# Reading a minibinder's interface with an SMI1/KNR4 protein

The target was an SMI1/KNR4 family protein from Pseudomonas, possibly a single domain of it. Its binding site combined an exposed strand with neighboring loops and helices.

Target sequence: MINETIRLLEVDEDVWIARFWALYNGALLDDQLLIYSTEEIVERNKTYDIDKDFPGQLLVGDDSGGRLVLIDRSVEDKFYLIGSGDPFLDDAEIFFSVEALVAYVLEDGNELPDSVSILAIGKAKATLQEILEIKKGLGLNDSVKDLKEKLKKENEVVLKEVKAAKYEGVLARYRHLIRFDN

Starting minibinder, 68 residues: LTPEERRRRLQALAAAKFRAAARRAGVRVTISVDPETHFLTVRIAPDATPAGRRRRIRDAAPYLAGQL

Computed backbone of the complex, before any changes:
Amino acid sequence: MINETIRLLEVDEDVWIARFWALYNGALLDDQLLIYSTEEIVERNKTYDIDKDFPGQLLVGDDSGGRLVLIDRSVEDKFYLIGSGDPFLDDAEIFFSVEALVAYVLEDGNELPDSVSILAIGKAKATLQEILEIKKGLGLNDSVKDLKEKLKKENEVVLKEVKAAKYEGVLARYRHLIRFDN
Amino acid sequence: LTPEERRRRLQALAAAKFRAAARRAGVRVTISVDPETHFLTVRIAPDATPAGRRRRIRDAAPYLAGQL
């Protein structure tokens, strides 16, 4: 059943949704986020004309706010959240883990505060790999050198006034280096 | 183990891990998996305040996705 659905969708057998189906055949999270089952995903991609509007993506779910959850057809974990009537993928909110997506959708559905900053803790030394991953995960334009120096300074502002839900995964992973200011 | 038995075993391990993580974060959750369809339903218990709920969701977010 999973293999037949993968064949019909013409996607790699290791895409995120296929890995998810190995454990669960769809999900509903807190009545707000729906992840599709093998039985509904083909019809939903057809109904929303995904092959026309977003030919590089696969529709894997939707939320209670009328937004679509897309993934790339690649094996990389990257999630797009976009309004169902919006034909422009550039308008999508992007997440690099399902955990970040889930946190964002569930917090947004509860009218969350919009503005927190991300601060350096300044107590631990970041490796080059950690610096590169933080730079990517926070979307920073800082040079590696400048970010390295910021991460050494207690309470230095690394990223100002953002929505916490977007960055929860990065913050959890690097909680020895960065924190929210709240 | 058959593929079906392996899937159920993995679901049980995932649920135990998720409940332990939610407990550590102070988030009360209900997890059910339909035994025939394998459809996952997760509900988060209401909090007395919206701010309290937002904080608990933020703290538990890495563990809410049900991914393993």

The binder's second strand paired with the target backbone from Asn25 to Asp30. Its first helix lay by target Leu23 and Tyr24, and its second by the target helix bearing Glu99 and Glu107. All structures and changes in binding described here were computed, and none was checked by experiment. Each variant was built on, and compared with, the best design so far, called the working design.

## The first helix and the pairing strand

The first variant put valine in place of binder Ala15, a first-helix residue that grazed target Tyr24. Predicted affinity increased, and the swap was kept. Valine made no lasting target contact, but binder Ile57 now met target Asn110, and binder Gln67 hydrogen-bonded to target Tyr24. The benefit may have come indirectly, through a shift in how the binder sat.

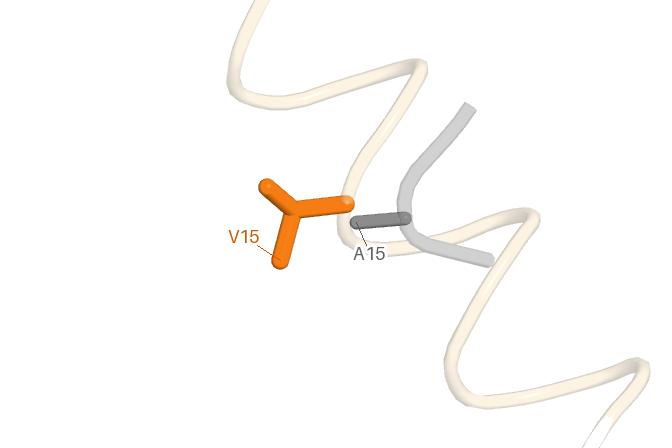
Valine in place of binder Ala15, with the old side chain gray and the new one orange; target residues, blue in close-ups, were too distant to draw here. These views use one predicted model apiece and draw its polar contacts as dashes; some don't hold up in repeat predictions, and the text doesn't count them.

On the second strand, alanine in place of binder Phe39 came with glutamine in place of Leu40. The phenylalanine had covered target Gly26, Ala27, Leu28 and Leu34, and the leucine had rested against target Tyr24 and Ala27. The pair was predicted to weaken binding greatly and was dropped. Glutamine preserved leucine's contacts, while alanine gave up the ring's packing, though this variant alone could not assign the loss to either swap.

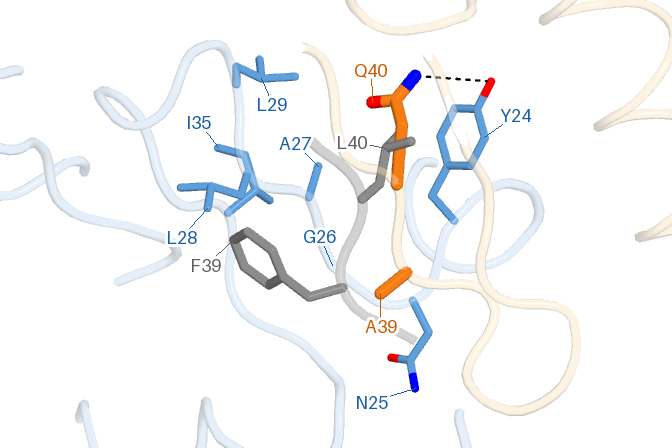
Alanine and glutamine in place of binder Phe39 and Leu40, beside target Tyr24 through Leu29.

Next came asparagine in place of binder His38 and phenylalanine in place of Arg56. The histidine had shared a backbone hydrogen bond with target Asn25, whereas the arginine, on the second helix, had no regular target partner. A predicted gain brought both into the working design. Asparagine kept the backbone bond and phenylalanine stayed off the target, so their direct contacts did not explain the gain.

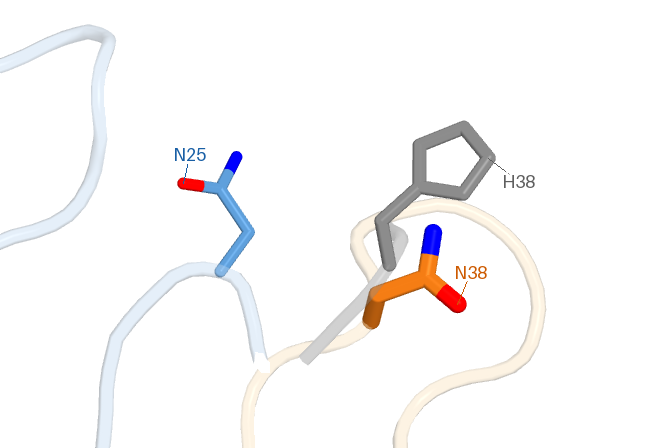
Asparagine in place of binder His38, next to target Asn25.

Alanine in place of binder Phe39 was then tried alone, removing the ring that lay across target Gly26 through Leu28 and Leu34. Predicted affinity was essentially unchanged, and phenylalanine stayed. Alanine only brushed target Asn25 and Gly26, so the ring's broad contact appeared dispensable here. The earlier loss probably depended on the accompanying glutamine or the surrounding sequence.

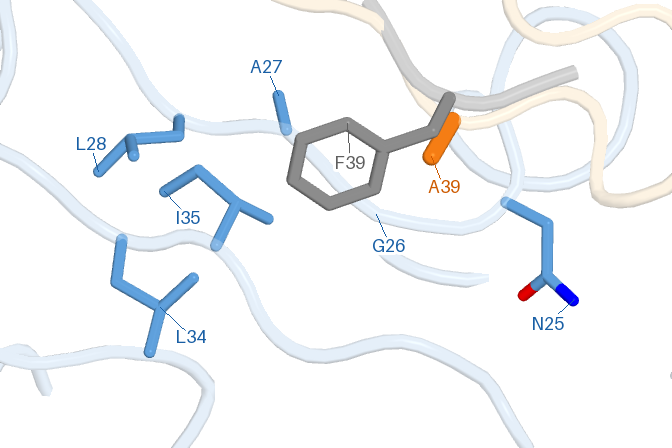
Alanine in place of binder Phe39, with target Asn25 through Leu28, Leu34 and Ile35.

Another variant placed tyrosine at binder Phe39, over the target strand, and lysine at Leu40, beside target Tyr24 and Ala27. It was predicted to destabilize the complex and was set aside. Tyrosine no longer reached target Leu34, while lysine retained leucine's packing and backbone bonds. Partly burying a charge may have been costly, but the two effects were not separated.

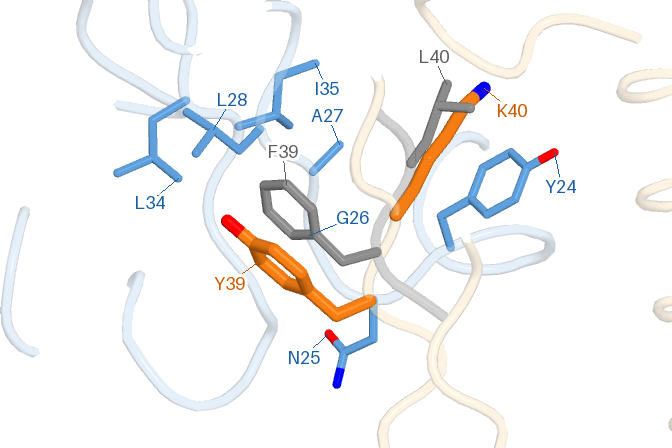
Tyrosine and lysine in place of binder Phe39 and Leu40, near target Tyr24 through Leu28 and Leu34.

In the first helix, alanine went in place of binder Leu13, which had no persistent contact with the target. Predicted binding held level, and the swap was not adopted. Alanine made no contact either, suggesting that this position contributed little to the interface.

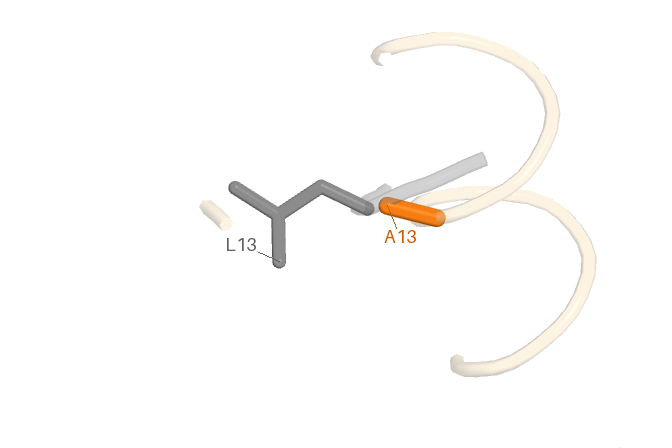
Alanine in place of binder Leu13, with no target residue near enough to show.

Isoleucine in place of binder Ala14 was combined with glutamine in place of Leu40. The alanine had only skimmed target Tyr24, against which the leucine packed. This combination was predicted to strengthen binding and became the working design. Isoleucine pressed against that tyrosine, glutamine hydrogen-bonded to it, and binder Asn38 gained a bond to the backbone of target Leu23. Glutamine had formed no such bond in its earlier pairing, so its value probably depended on its neighbors.

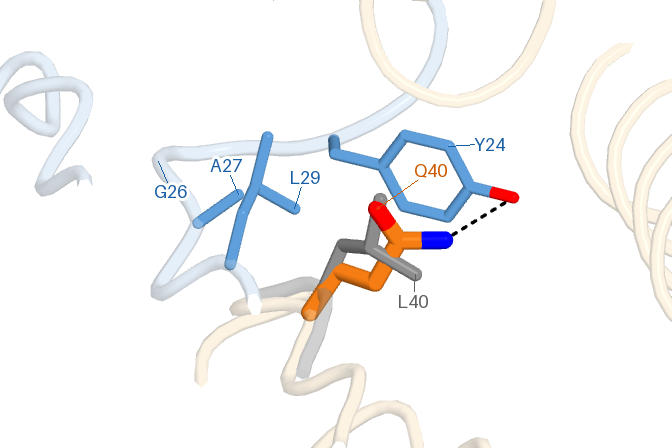
Glutamine in place of binder Leu40, among target Tyr24, Gly26, Ala27 and Leu29.

## The acidic helix face and the Tyr24 loop

On the second helix, glutamate was put in place of binder Arg54, which had leaned on target Glu107. The result was a large predicted loss, so arginine remained. The new carboxylate sat near that of Glu107, making repulsion between like charges a likely cause. The backbone of binder Ala65 also lost its hydrogen bond to target Trp16.

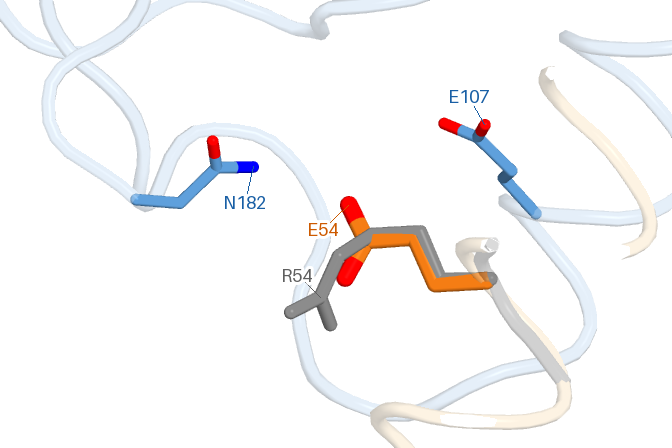
Glutamate in place of binder Arg54, near target Glu107 and Asn182, with the old binder overlaid on the new pose.

Phenylalanine in place of binder Gln11 arrived with tryptophan in place of Phe39. The glutamine had bonded to the backbone of target Leu23 and touched Tyr24, while the old ring covered the target strand. Predicted affinity decreased sharply, and neither swap was retained. Tryptophan kept the ring's contacts and added target Ser37, but binder Phe11 lost the hydrogen bond and scarcely met the tyrosine. Losing that polar anchor was a plausible cause, although tryptophan's bulk could have contributed.

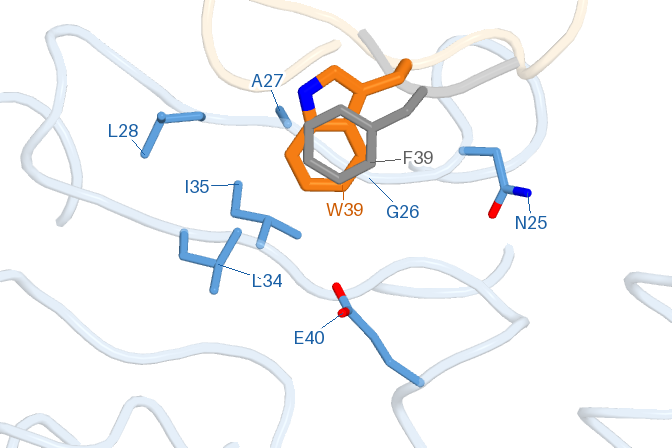
Tryptophan in place of binder Phe39, by target Asn25 through Leu28, Leu34, Ile35 and Glu40.

Histidine was then restored in place of binder Asn38, which by now bonded to the backbones of target Leu23 and Asn25. The reversal was predicted to weaken binding, so asparagine stayed. Histidine maintained the main-chain pairing with Asn25 but lost the bond to Leu23. This single swap suggested that a compact amide suited the target's loop better than an imidazole ring did.

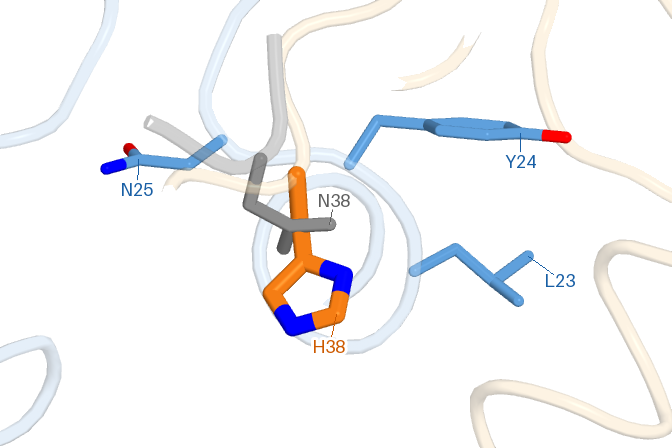
Histidine in place of binder Asn38, alongside target Leu23, Tyr24 and Asn25.

Back on the second helix, methionine took the place of binder Arg58, a salt-bridge partner of target Glu107. There was no clear change in predicted affinity, and the working design kept arginine. Methionine lay against target Ala103 and Glu107, while binder Arg54 took over the salt bridge. Together, these contacts probably made up for the missing charge.

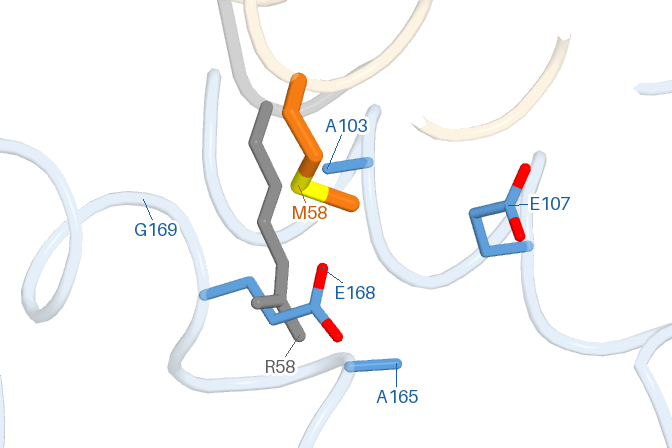
Methionine in place of binder Arg58, with target Ala103, Glu107 and Glu168.

Lysine in place of the same Arg58 offered target Glu107 a different positive group. It brought a predicted loss and was discarded. The shorter lysine formed no stable contact with the target. Read alongside methionine, this implied that staying in touch with the target helix mattered more at this position than charge alone.

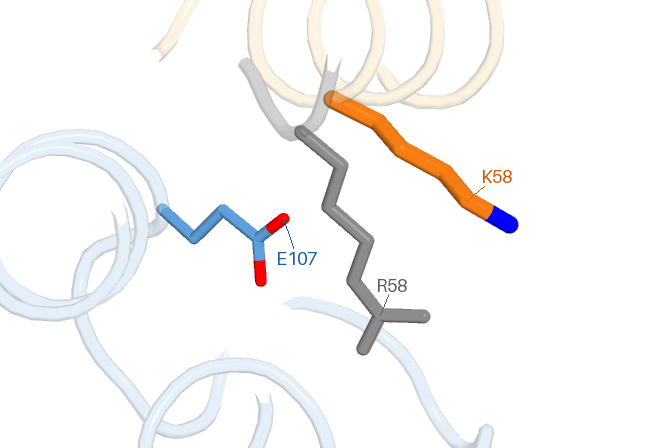
Lysine in place of binder Arg58, shown with target Glu107.

## The flanks of the interface

Valine in place of binder Gln11 was paired with isoleucine in place of Gly66. The glutamine had engaged target Leu23 and Tyr24, and the glycine, just past the second helix, had lightly touched target Phe20 and Leu23. The variant was predicted to destabilize the complex severely and went no further. Valine still met the tyrosine but could not supply the hydrogen bond to Leu23. The binder's tail gained contacts, while its Ala65 let go of target Trp16 and Val98. Either the missing bond or a rearranged tail could have been responsible.

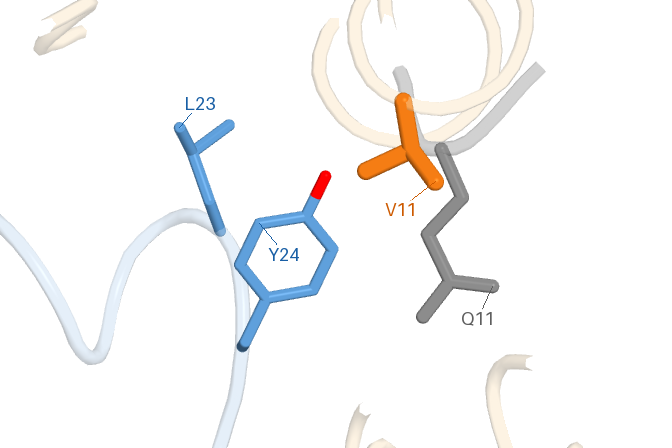
Valine in place of binder Gln11, facing target Leu23 and Tyr24.

Alanines next went in place of binder Arg7 and Arg53. The former had rested on target Ala22 and Leu23, and the latter had formed a salt bridge with target Asp30 and touched Asn110. Predicted affinity decreased, and both arginines were retained. Binder Ala7 hardly reached its old partners and Ala53 lost its own, so shortening either side chain might have caused the drop.

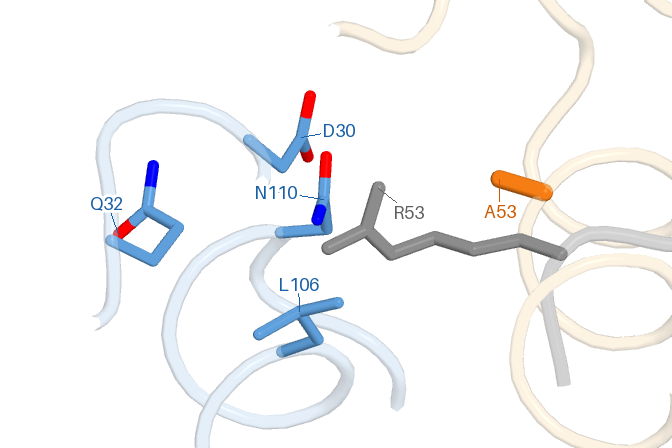
Alanine in place of binder Arg53, near target Asp30, Gln32, Leu106 and Asn110.

Late in the second helix, isoleucine was tried in place of binder Leu64, which nestled against target Leu29 and Val102. This swap was predicted to weaken binding and was left behind. Isoleucine touched the same residues, but hydrogen bonds disappeared between binder Gln40 and target Tyr24, and between binder Ala65 and target Trp16. Branching closer to the backbone may have disturbed the helix and its surroundings.

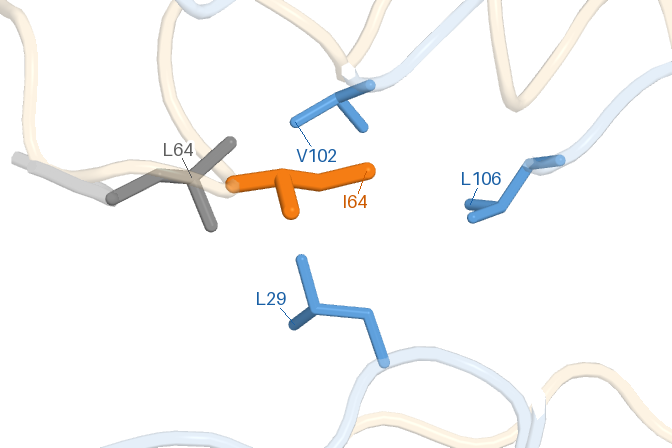
Isoleucine in place of binder Leu64, with target Leu29, Val102 and Leu106.

## Around Tyr24 and Glu99

Tryptophan in place of binder Gln40 accompanied tyrosine in place of Pro62. The glutamine had hydrogen-bonded to target Tyr24, and the proline had sat against target Glu99. Predicted binding was about the same, so the working design stood. Tryptophan kept the packing without the side-chain bond, and the new tyrosine added target Arg173. Such gains may have offset losses that extended to binder Arg7 and Gln11.

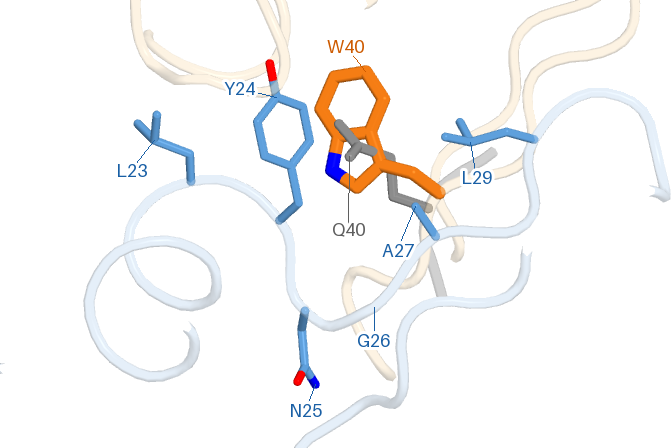
Tryptophan in place of binder Gln40, beside target Leu23 through Ala27 and Leu29.

Leucine in place of binder Ile14 and aspartate in place of Gln40 changed two residues that contacted target Tyr24. A large predicted loss followed, and both were rejected. Leucine touched target Leu23 as well as Tyr24, but aspartate lost the bond to the tyrosine and the contact with target Ala27. A short, charged side chain probably fitted poorly there, though leucine's share was unknown.

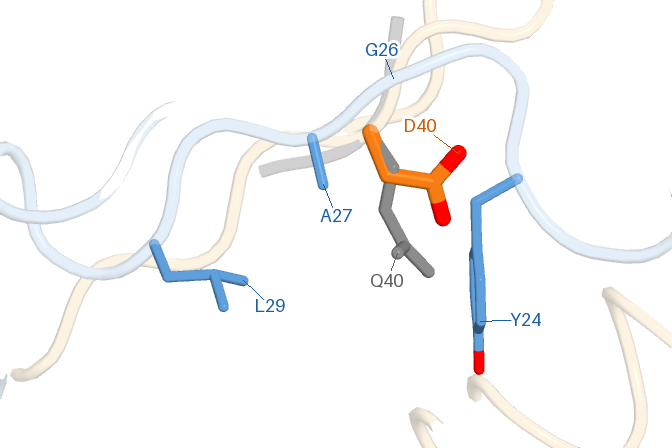
Aspartate in place of binder Gln40, among target Tyr24, Gly26, Ala27 and Leu29.

## The whole interface

The best design carried Ile14, Val15, Asn38, Gln40 and Phe56. Its predicted binding was far stronger than that of the starting design, and its interface was modelled with confidence.

Final sequence: LTPEERRRRLQALIVAKFRAAARRAGVRVTISVDPETNFQTVRIAPDATPAGRRRFIRDAAPYLAGQL

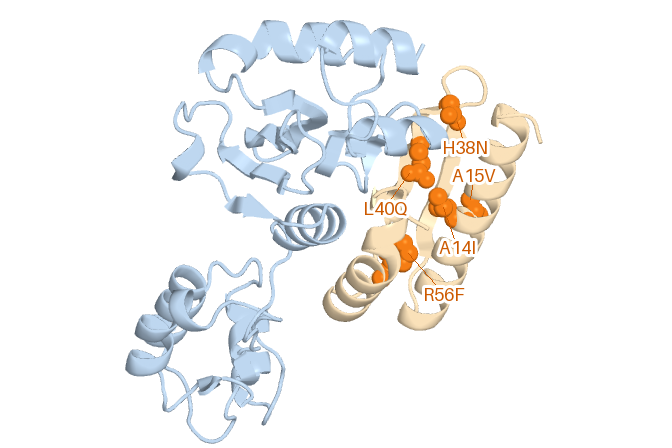
The final complex, with the target pale blue, the binder pale orange and side chains changed from the start as orange spheres.

The predictions favored a binder strand paired with target Asn25 through Asp30, with neutral hydrogen-bonding side chains around target Leu23 and Tyr24. Binder Asn38 had the most direct support, while the evidence for Gln11, and for Gln40 alongside the nonpolar Ile14, came from paired swaps. Variants that charged position 40 or replaced Gln11 fared worse, whereas Leu13 and Phe39 each tolerated alanine on its own.

Along the binder's second helix, the predictions favored arginine at 54 near target Glu107, arginine or methionine at 58, and leucine at 64 against target Leu29 and Val102. They argued against glutamate at binder position 54, lysine at 58, isoleucine at 64, and removing Arg7 and Arg53 together.